# Fitting a minibinder to serine O-acetyltransferase

A surface that mixes hydrocarbon with positive charge poses a double problem: a binder must cover the nonpolar side chains closely while giving the charged ones suitable partners. The site considered here, on a Vibrio serine O-acetyltransferase, was such a surface, largely helical, with leucines, isoleucines and aromatic rings lying near lysines and arginines. All structures and outcomes were computed, so they are predictions with no affinity measurements behind them.

Target sequence: MKSILQIIRLSLSMLFTGDPSKLLEKRIILMRLYRSINLDWFARKVQRQIYRKHHCDISRKAQIGHGFSVGHAVSIVIGGEAVIGDNVIIFQNVTLGGPHKDRTGMPTIGNNVIIYSGAVAVGDITIGDNVMIGANAVVTKDVPADTVVVGHNRFVQKSSMR

Starting binder, 88 residues: MNLSKEEEKKALKLQRRALINFLEEEGVSEKDAEEFFKSLSYKEDKKDGDKFDKKLEEFAKKFGGSEKVKDAVQLIAIIKMGEEILNS

Predicted complex (target, then binder):
């Protein structure tokens, strides 16, 4: 009953929410609440609304902590095996998960993480607490807590590629 | 949050009233909204999700099919579920 009342209260507040980023944040919470009481069919409908209305592909199966916020509510992709801690901020054009040849799993992200626009985190990796991921960074390795990930140019000869 | 069963019933009635008021602003009369509430049986209708969806879509289409009305109509189903649980 407590979760049902929360779902209703949240859904009512959404009828009066105009800001797209706040509306997306509320839809994500709503999706999680439906999943928490085994109403997967309703959560699936919310996921479709997120795709249709916000142009974001955010899986209802992703585990997303409290205090999740979005800087610009467009072009965000979060895979169903992603695990996201509390107080995470994501900007536009961020991808968490993505296709991964020859393996499964998606990122596990700690608390108090900021992921700037265009960043990509892929694979079964762990991103520690209090990390900042710079714009357009491509993260394919574990990131220690309390660090900043910056983009680097690396030049690889085509003859060495598989 | 630990609400008593009586407090839960009061909260649900307030939420139902707020939804009906919203629907009236969107052009759905209180009578029509109440009739739709009566036509739903969450316990029975959830057994066939496609049929349940069609009920919601048909009601929303009667009133212009705006996205706001579609969202509000889906909320009717959840309020009905809460009412059926409390009236066990």
């Amino acid at each position: 009953m407590k979760s049902i009342l929360q779902i209703i209260r949240l859904s009512l507040s959404m009828l009066f929410t105009g800001d797209p980023s706040k509306l997306l944040e509320k839809r994500i919470i709503l999706m999680r609440l439906y999943r928490s009481i085994n109403l997967d069919w309703f959560a699936r409908k919310v996921q479709r609304q997120i795709y249709r209305k916000h142009h974001c592909d955010i899986s209802r199966k992703a585990q997303i902590g409290h205090g999740f916020s979005v800087g610009h509510a467009v072009s965000i992709v979060i895979g169903g095996e992603a695990v996201i801690g509390d107080n995470v901020i994501i900007f536009q054009n961020v991808t968490l998960g993505g296709p991964h040849k020859d393996r499964t799993g998606m990122p596990t992200i700690g608390n108090n993480v900021i992921i700037y626009s265009g960043a990509v985190a892929v694979g079964d990796i762990t991103i520690g607490d209090n990390v900042m991921i710079g714009a357009n960074a491509v993260v394919t390795k574990d990131v220690p807590a309390d660090t900043v990930v910056v983009g680097h140019n690396r030049f690889v000869q085509k003859s060495s590629m598989r | 949050m630990n609400l008593s069963k009586e407090e839960e019933k009061k909260a649900l009635k307030l939420q139902r009233r707020a939804l009906i008021n919203f629907l009236e602003e969107e052009g759905v009369s209180e009578k029509d909204a109440e009739e739709f509430f009566k036509s739903l049986s969450y316990k029975e209708d959830k057994k066939d999700g496609d049929k349940f969806d069609k009920k919601l879509e048909e009601f929303a289409k009667k009133f212009g099919g705006s996205e706001k009305v579609k969202d509000a109509v889906q909320l009717i189903a959840i309020i009905k579920m809460g009412e059926e649980i409390l009236n066990s």

In the starting model, binder helix 1 ran along target M1, L5, I8, L12, L15 and F16. Helix 4 met target W41, F42 and K45. Helix 5 laid nonpolar side chains against a patch including target I4, I8, Y34 and F42, and formed salt bridges to target R27 and K53. A script chose the substitutions, and each design was built from, and compared with, the current lead, initially the starting binder.

## Design 1: A18V/A33I

The A18V/A33I design ranked lower than the starting binder. Binder A18, in helix 1, had only grazed target L12, while A33, in helix 2, had no lasting target contact. The variant could not be placed reliably on the target. Both substitutions added bulky β-branched side chains, which suit helices less well than alanine, but neither could be blamed individually.

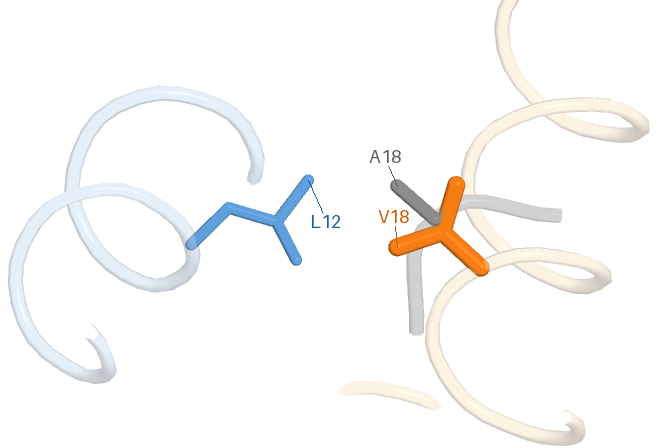
A18V is shown beside target L12, with the old side chain in gray, the new one in orange and target residues in blue. Throughout, dashed lines are the polar contacts of just the one model drawn; a bond that most other predictions lack is treated as absent in the text.

## Design 2: E67Q/G82S

E67Q/G82S, both in helix 5, was inferior by the score. Binder E67 had formed a salt bridge with target K53, and G82 had lightly touched target M1 and I4. Glutamine removed the charge, while serine brought a hydroxyl toward nonpolar neighbors. Either could have been costly, and the variant's position was too uncertain to tell.

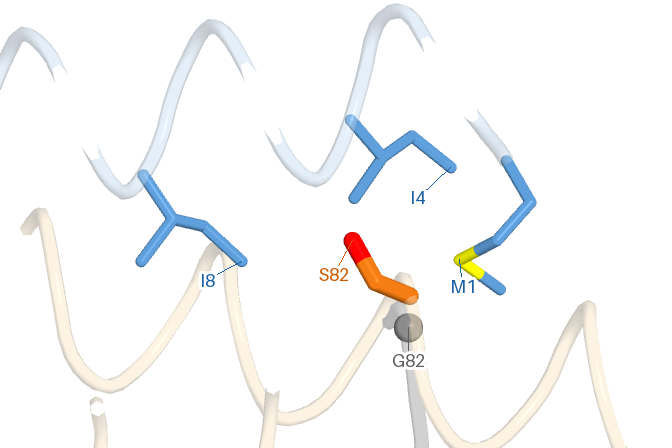
G82S is shown with target M1, I4 and I8, the variant laid onto the earlier design's pose.

## Design 3: I78L

With I78L, the design ranked lower. Binder I78, in helix 5, had nestled against target I8, Y34 and F42, whereas the leucine variant yielded no dependable arrangement. The two residues are isomers that branch at different carbons, so the result suggested that this patch was sensitive to shape.

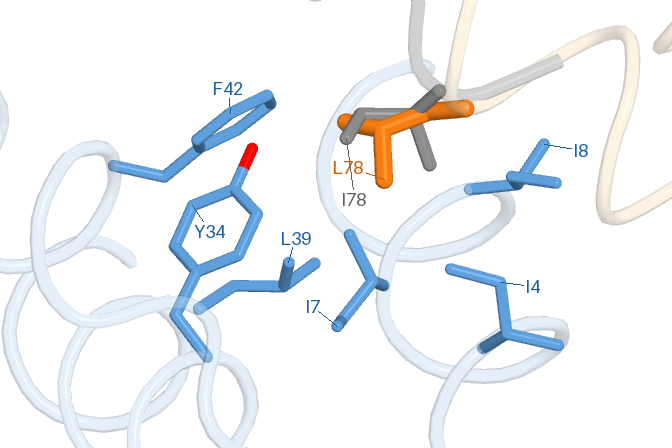
I78L is shown among target I4, I7, I8, Y34, L39 and F42.

## Design 4: L12I

L12I also fell below the current lead. Binder L12, in helix 1, had rested on target L5, but with isoleucine the complex was no longer predicted with confidence. Moving the branch nearer the backbone may have spoiled the fit or strained the helix.

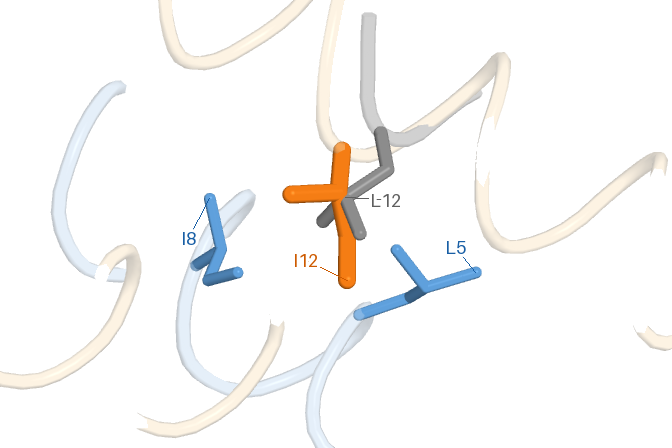
L12I is shown with target L5 and I8.

## Design 5: L12H

The score placed L12H lower as well. Histidine put a flat, polar ring where binder L12 had met the hydrocarbon of target L5, and no reliable binding mode emerged. Together with the isoleucine result, this suggested a preference for leucine's particular shape as well as its nonpolar character.

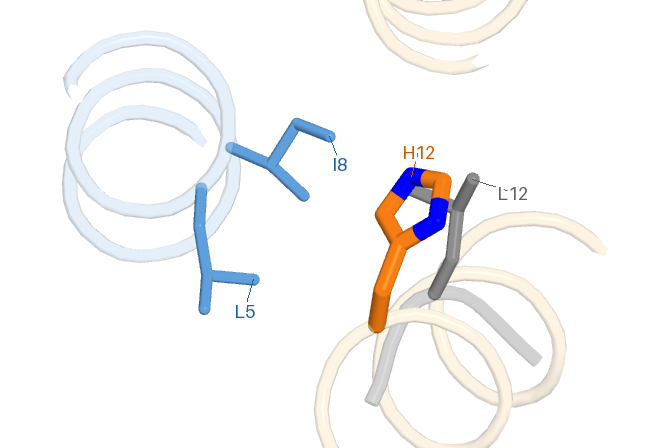
L12H is shown with target L5 and I8.

## Design 6: M1L/F52W

M1L/F52W proved inferior to the current lead. Binder M1, in the terminal loop, had brushed target K2 and R9, and binder F52, in helix 4, had lain against target W41 and F42. The variant's placement was uncertain. Tryptophan's larger ring may have crowded that aromatic cluster, although its effect could not be separated from that of M1L.

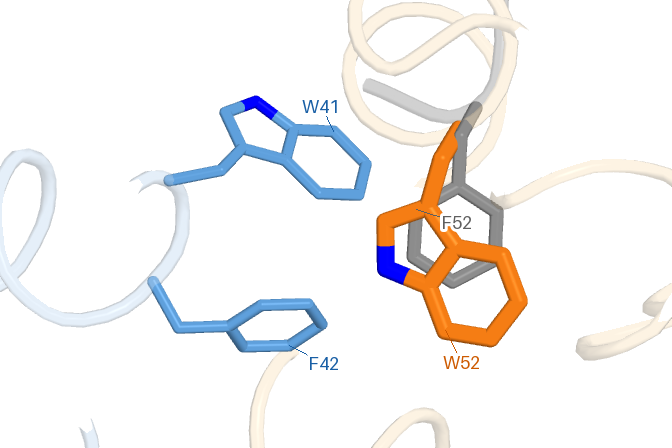
F52W is shown beside target W41 and F42.

## Design 7: Q15M/I78A

Combining Q15M with I78A lowered the ranking. Binder Q15, in helix 1, had hydrogen-bonded to the backbone of target L5 while touching target I8 and L12. Methionine could not supply that bond, and alanine removed most of the side chain that had met target I8, Y34 and F42. Either loss might explain why the variant found no convincing position.

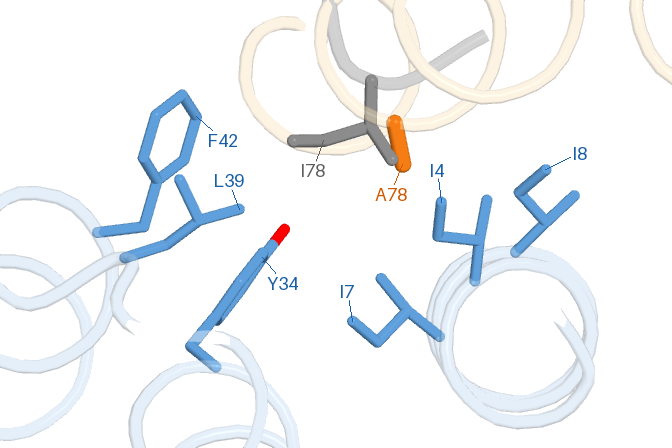
I78A is shown among target I4, I7, I8, Y34, L39 and F42.

## Design 8: G82A

G82A ranked higher and became the current lead. Where glycine had scarcely reached target M1 and I4, alanine sat against target M1, and binder A77 gained contact with target F42. A methyl group probably filled a small gap while stabilizing helix 5. Serine, tried earlier alongside E67Q, is more polar and favors helices less, though its own effect remained unknown.

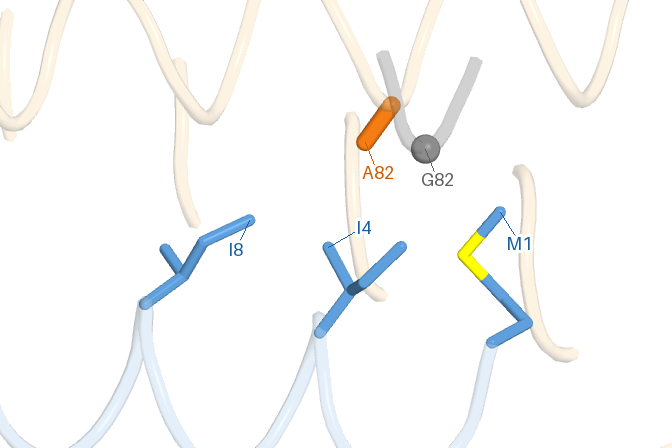
G82A is shown with target M1, I4 and I8.

## Design 9: F22Y

F22Y was far inferior by the score. Binder F22, in helix 1, had covered target L15 and F16, but the tyrosine variant could not be positioned with confidence. The only addition was a hydroxyl, which may have clashed or been stranded among nonpolar groups without a hydrogen-bonding partner.

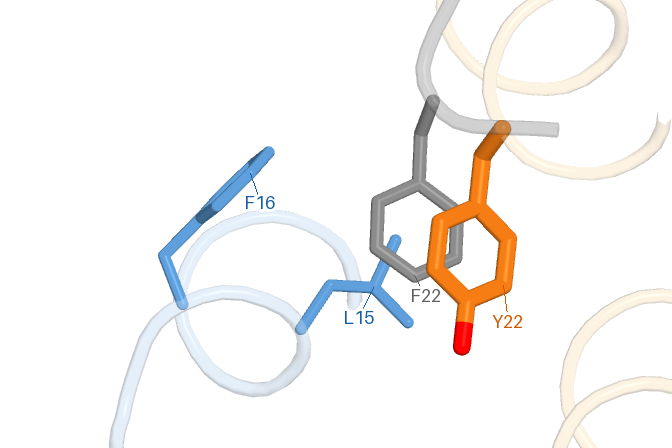
F22Y is shown beside target L15 and F16.

## Design 10: I85K

The I85K design was superior by the score, and the substitution was carried forward with G82A. Near the end of helix 5, isoleucine had touched target M1. Lysine reached both target M1 and I4, and binder I78 also gained contact with target I4. Lysine's long hydrocarbon stem can cover a nonpolar surface while its charged tip stays in water, which plausibly happened here.

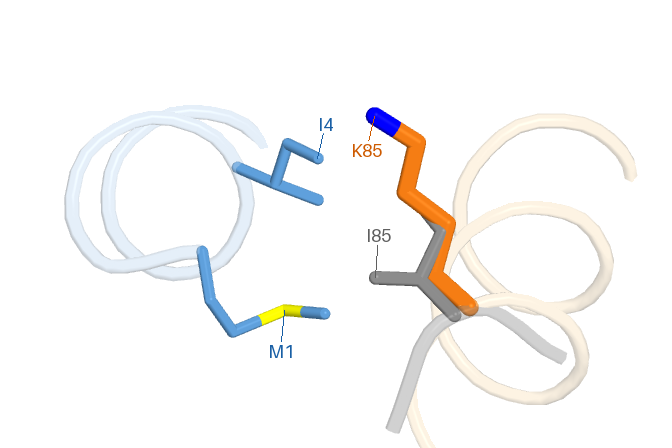
I85K is shown with target M1 and I4.

## Design 11: L75I

L75I raised the ranking and joined the current lead. In helix 5, leucine had contacted target I8, S11 and L12, while isoleucine met target S11, L12 and L15. Binder L19 replaced A18 against target L12, and binder Q74 lost both its packing and its backbone hydrogen bond with target F42. The new branching may have seated the binder better along the target helix, but with contacts both gained and lost, the cause was unclear.

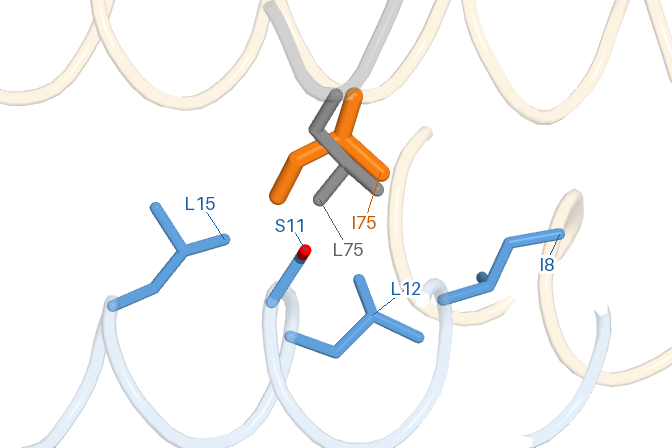
L75I is shown with target I8, S11, L12 and L15.

## Design 12: I78L

Tried on the updated lead, I78L again ranked lower. This time leucine could be seen touching the same target residues as isoleucine: I7, I8, Y34 and F42. Elsewhere, binder Y42, in helix 3, lost contact with target F42. Leucine's own contacts did not explain the decline, though a subtle mismatch in shape would fit both I78L results.

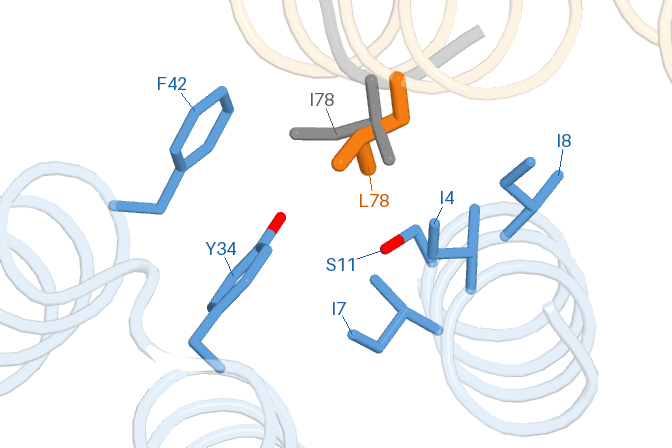
I78L is shown among target I4, I7, I8, S11, Y34 and F42.

## Design 13: Q15M/D71E

By the score, Q15M/D71E was inferior. Methionine kept glutamine's contacts with target I8 and L12 and added target R9, but lost the hydrogen bond to the backbone of target L5. In helix 5, D71 had paired with target K53, and the longer glutamate reached target R27 as well. The lost hydrogen bond may have outweighed these additions, although Q15M was never tested alone.

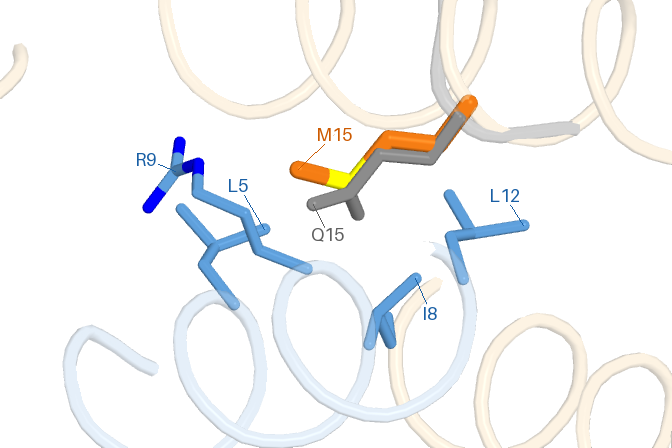
Q15M is shown with target L5, I8, R9 and L12.

## Design 14: E8Q/G49P

E8Q/G49P ranked higher, and both substitutions entered the current lead. In helix 1, glutamine kept glutamate's contacts with target M1 and L5 while removing a charge beside those nonpolar residues. In helix 4, glycine had made no persistent contact, whereas proline lay against target W41, a pairing of rings common in proteins. Binder Q74 also gained a hydrogen bond to target K45. Either substitution, or both, could have supplied the benefit.

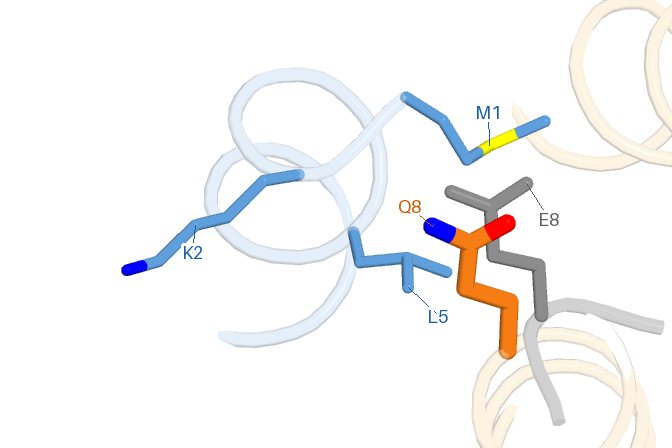
E8Q is shown with target M1, K2 and L5.

## Design 15: K70A

K70A left the ranking essentially unchanged and was not retained. Neither lysine nor alanine at this helix 5 position engaged the target consistently, which probably explained why losing a long, charged side chain mattered so little.

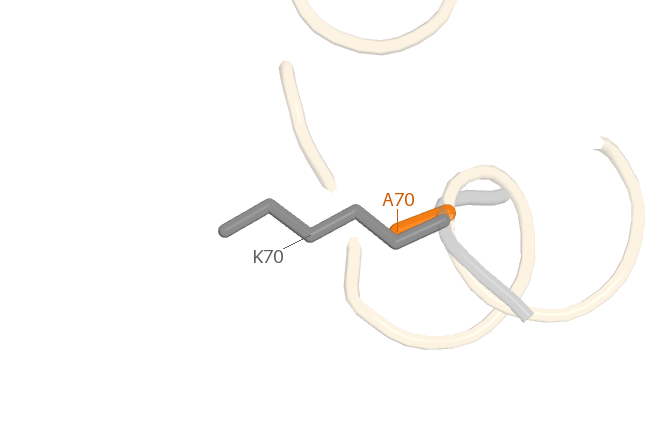
K70A is shown, with no target residue close enough to be drawn.

## Design 16: D50E

D50E was about level with the current lead, which stayed in place. The substitution lengthened an acidic side chain in helix 4, but neither version made lasting target contact. Binder D53 gained some packing against target K45, without evident benefit.

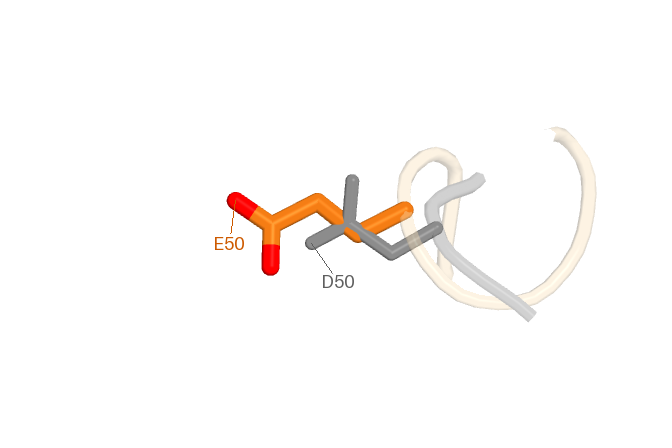
D50E is shown, with no target residue near enough to appear.

## Design 17: L86V

The score hardly distinguished L86V from the current lead, so leucine was kept. At the end of helix 5, L86 had rested on target M1, which the shorter valine only skimmed. Binder A11 gained contact with target L5 as binder Q8 lost it. This edge of the interface appeared to tolerate small rearrangements.

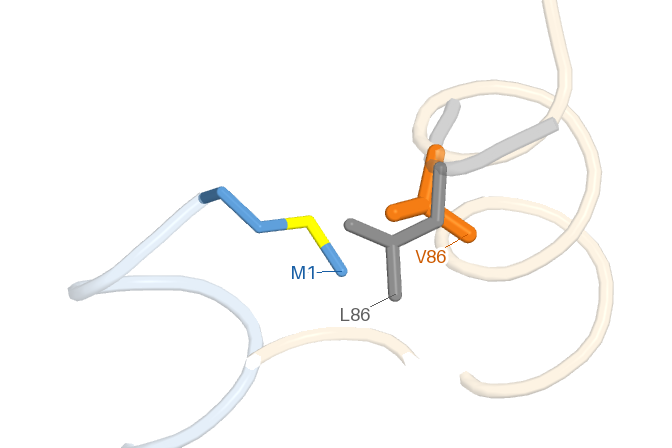
L86V is shown beside target M1.

## Design 18: D53K

D53K ranked lower. Binder D53, in helix 4, had leaned on target W41 and formed a salt bridge with target K45, but lysine maintained neither interaction. Binder Q74 gained packing against target K45, while binder A72 lost target L15. Reversing the charge probably exchanged attraction to target K45 for repulsion.

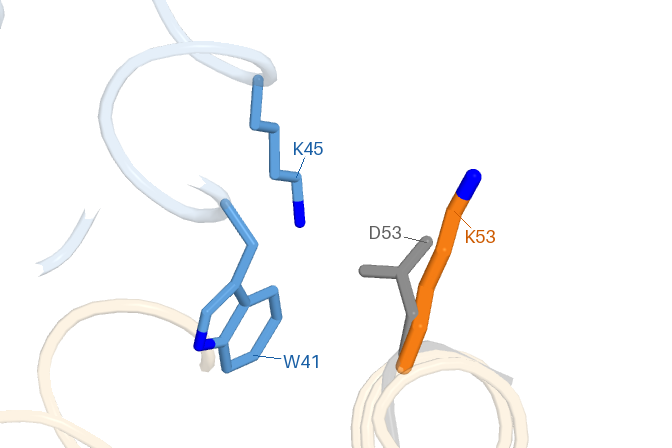
D53K is shown with target W41 and K45.

## The resulting binder

The best design overall was design 14, carrying E8Q/G49P/L75I/G82A/I85K. It ranked far higher than the starting binder, and its interface was predicted with confidence.

Final sequence: MNLSKEEQKKALKLQRRALINFLEEEGVSEKDAEEFFKSLSYKEDKKDPDKFDKKLEEFAKKFGGSEKVKDAVQIIAIIKMAEEKLNS

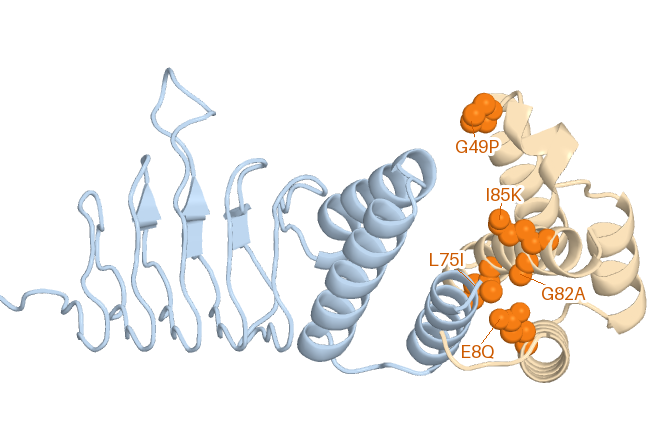
The whole final complex is shown with the target in pale blue, the binder in pale orange and side chains that differ from the start as orange spheres.

## What this target wants from a binder

The predictions favored precisely shaped nonpolar side chains: binder L12 against target L5, F22 against target L15 and F16, I75 against target S11, L12 and L15, and I78 against target I8, Y34 and F42. Leucine and isoleucine were not interchangeable, and the preferred isomer depended on the position. Near target M1, the predictions favored a small methyl group at binder position 82 and lysine's long stem at 85.

Polar groups appeared most useful where they had definite partners. Binder D53 paired with target K45, E67 and D71 with target K53, and Q15 with the backbone of target L5. Binder F52 and P49 covered target W41, with P49 favored in combination with Q8. Among these, only position 53 was tested by a single substitution.

The predictions argued against tyrosine at binder position 22, isoleucine or histidine at 12, leucine at 78 and a positive charge facing target K45. Binder positions 50, 70 and 86 tolerated the substitutions tried, but offered no predicted gain.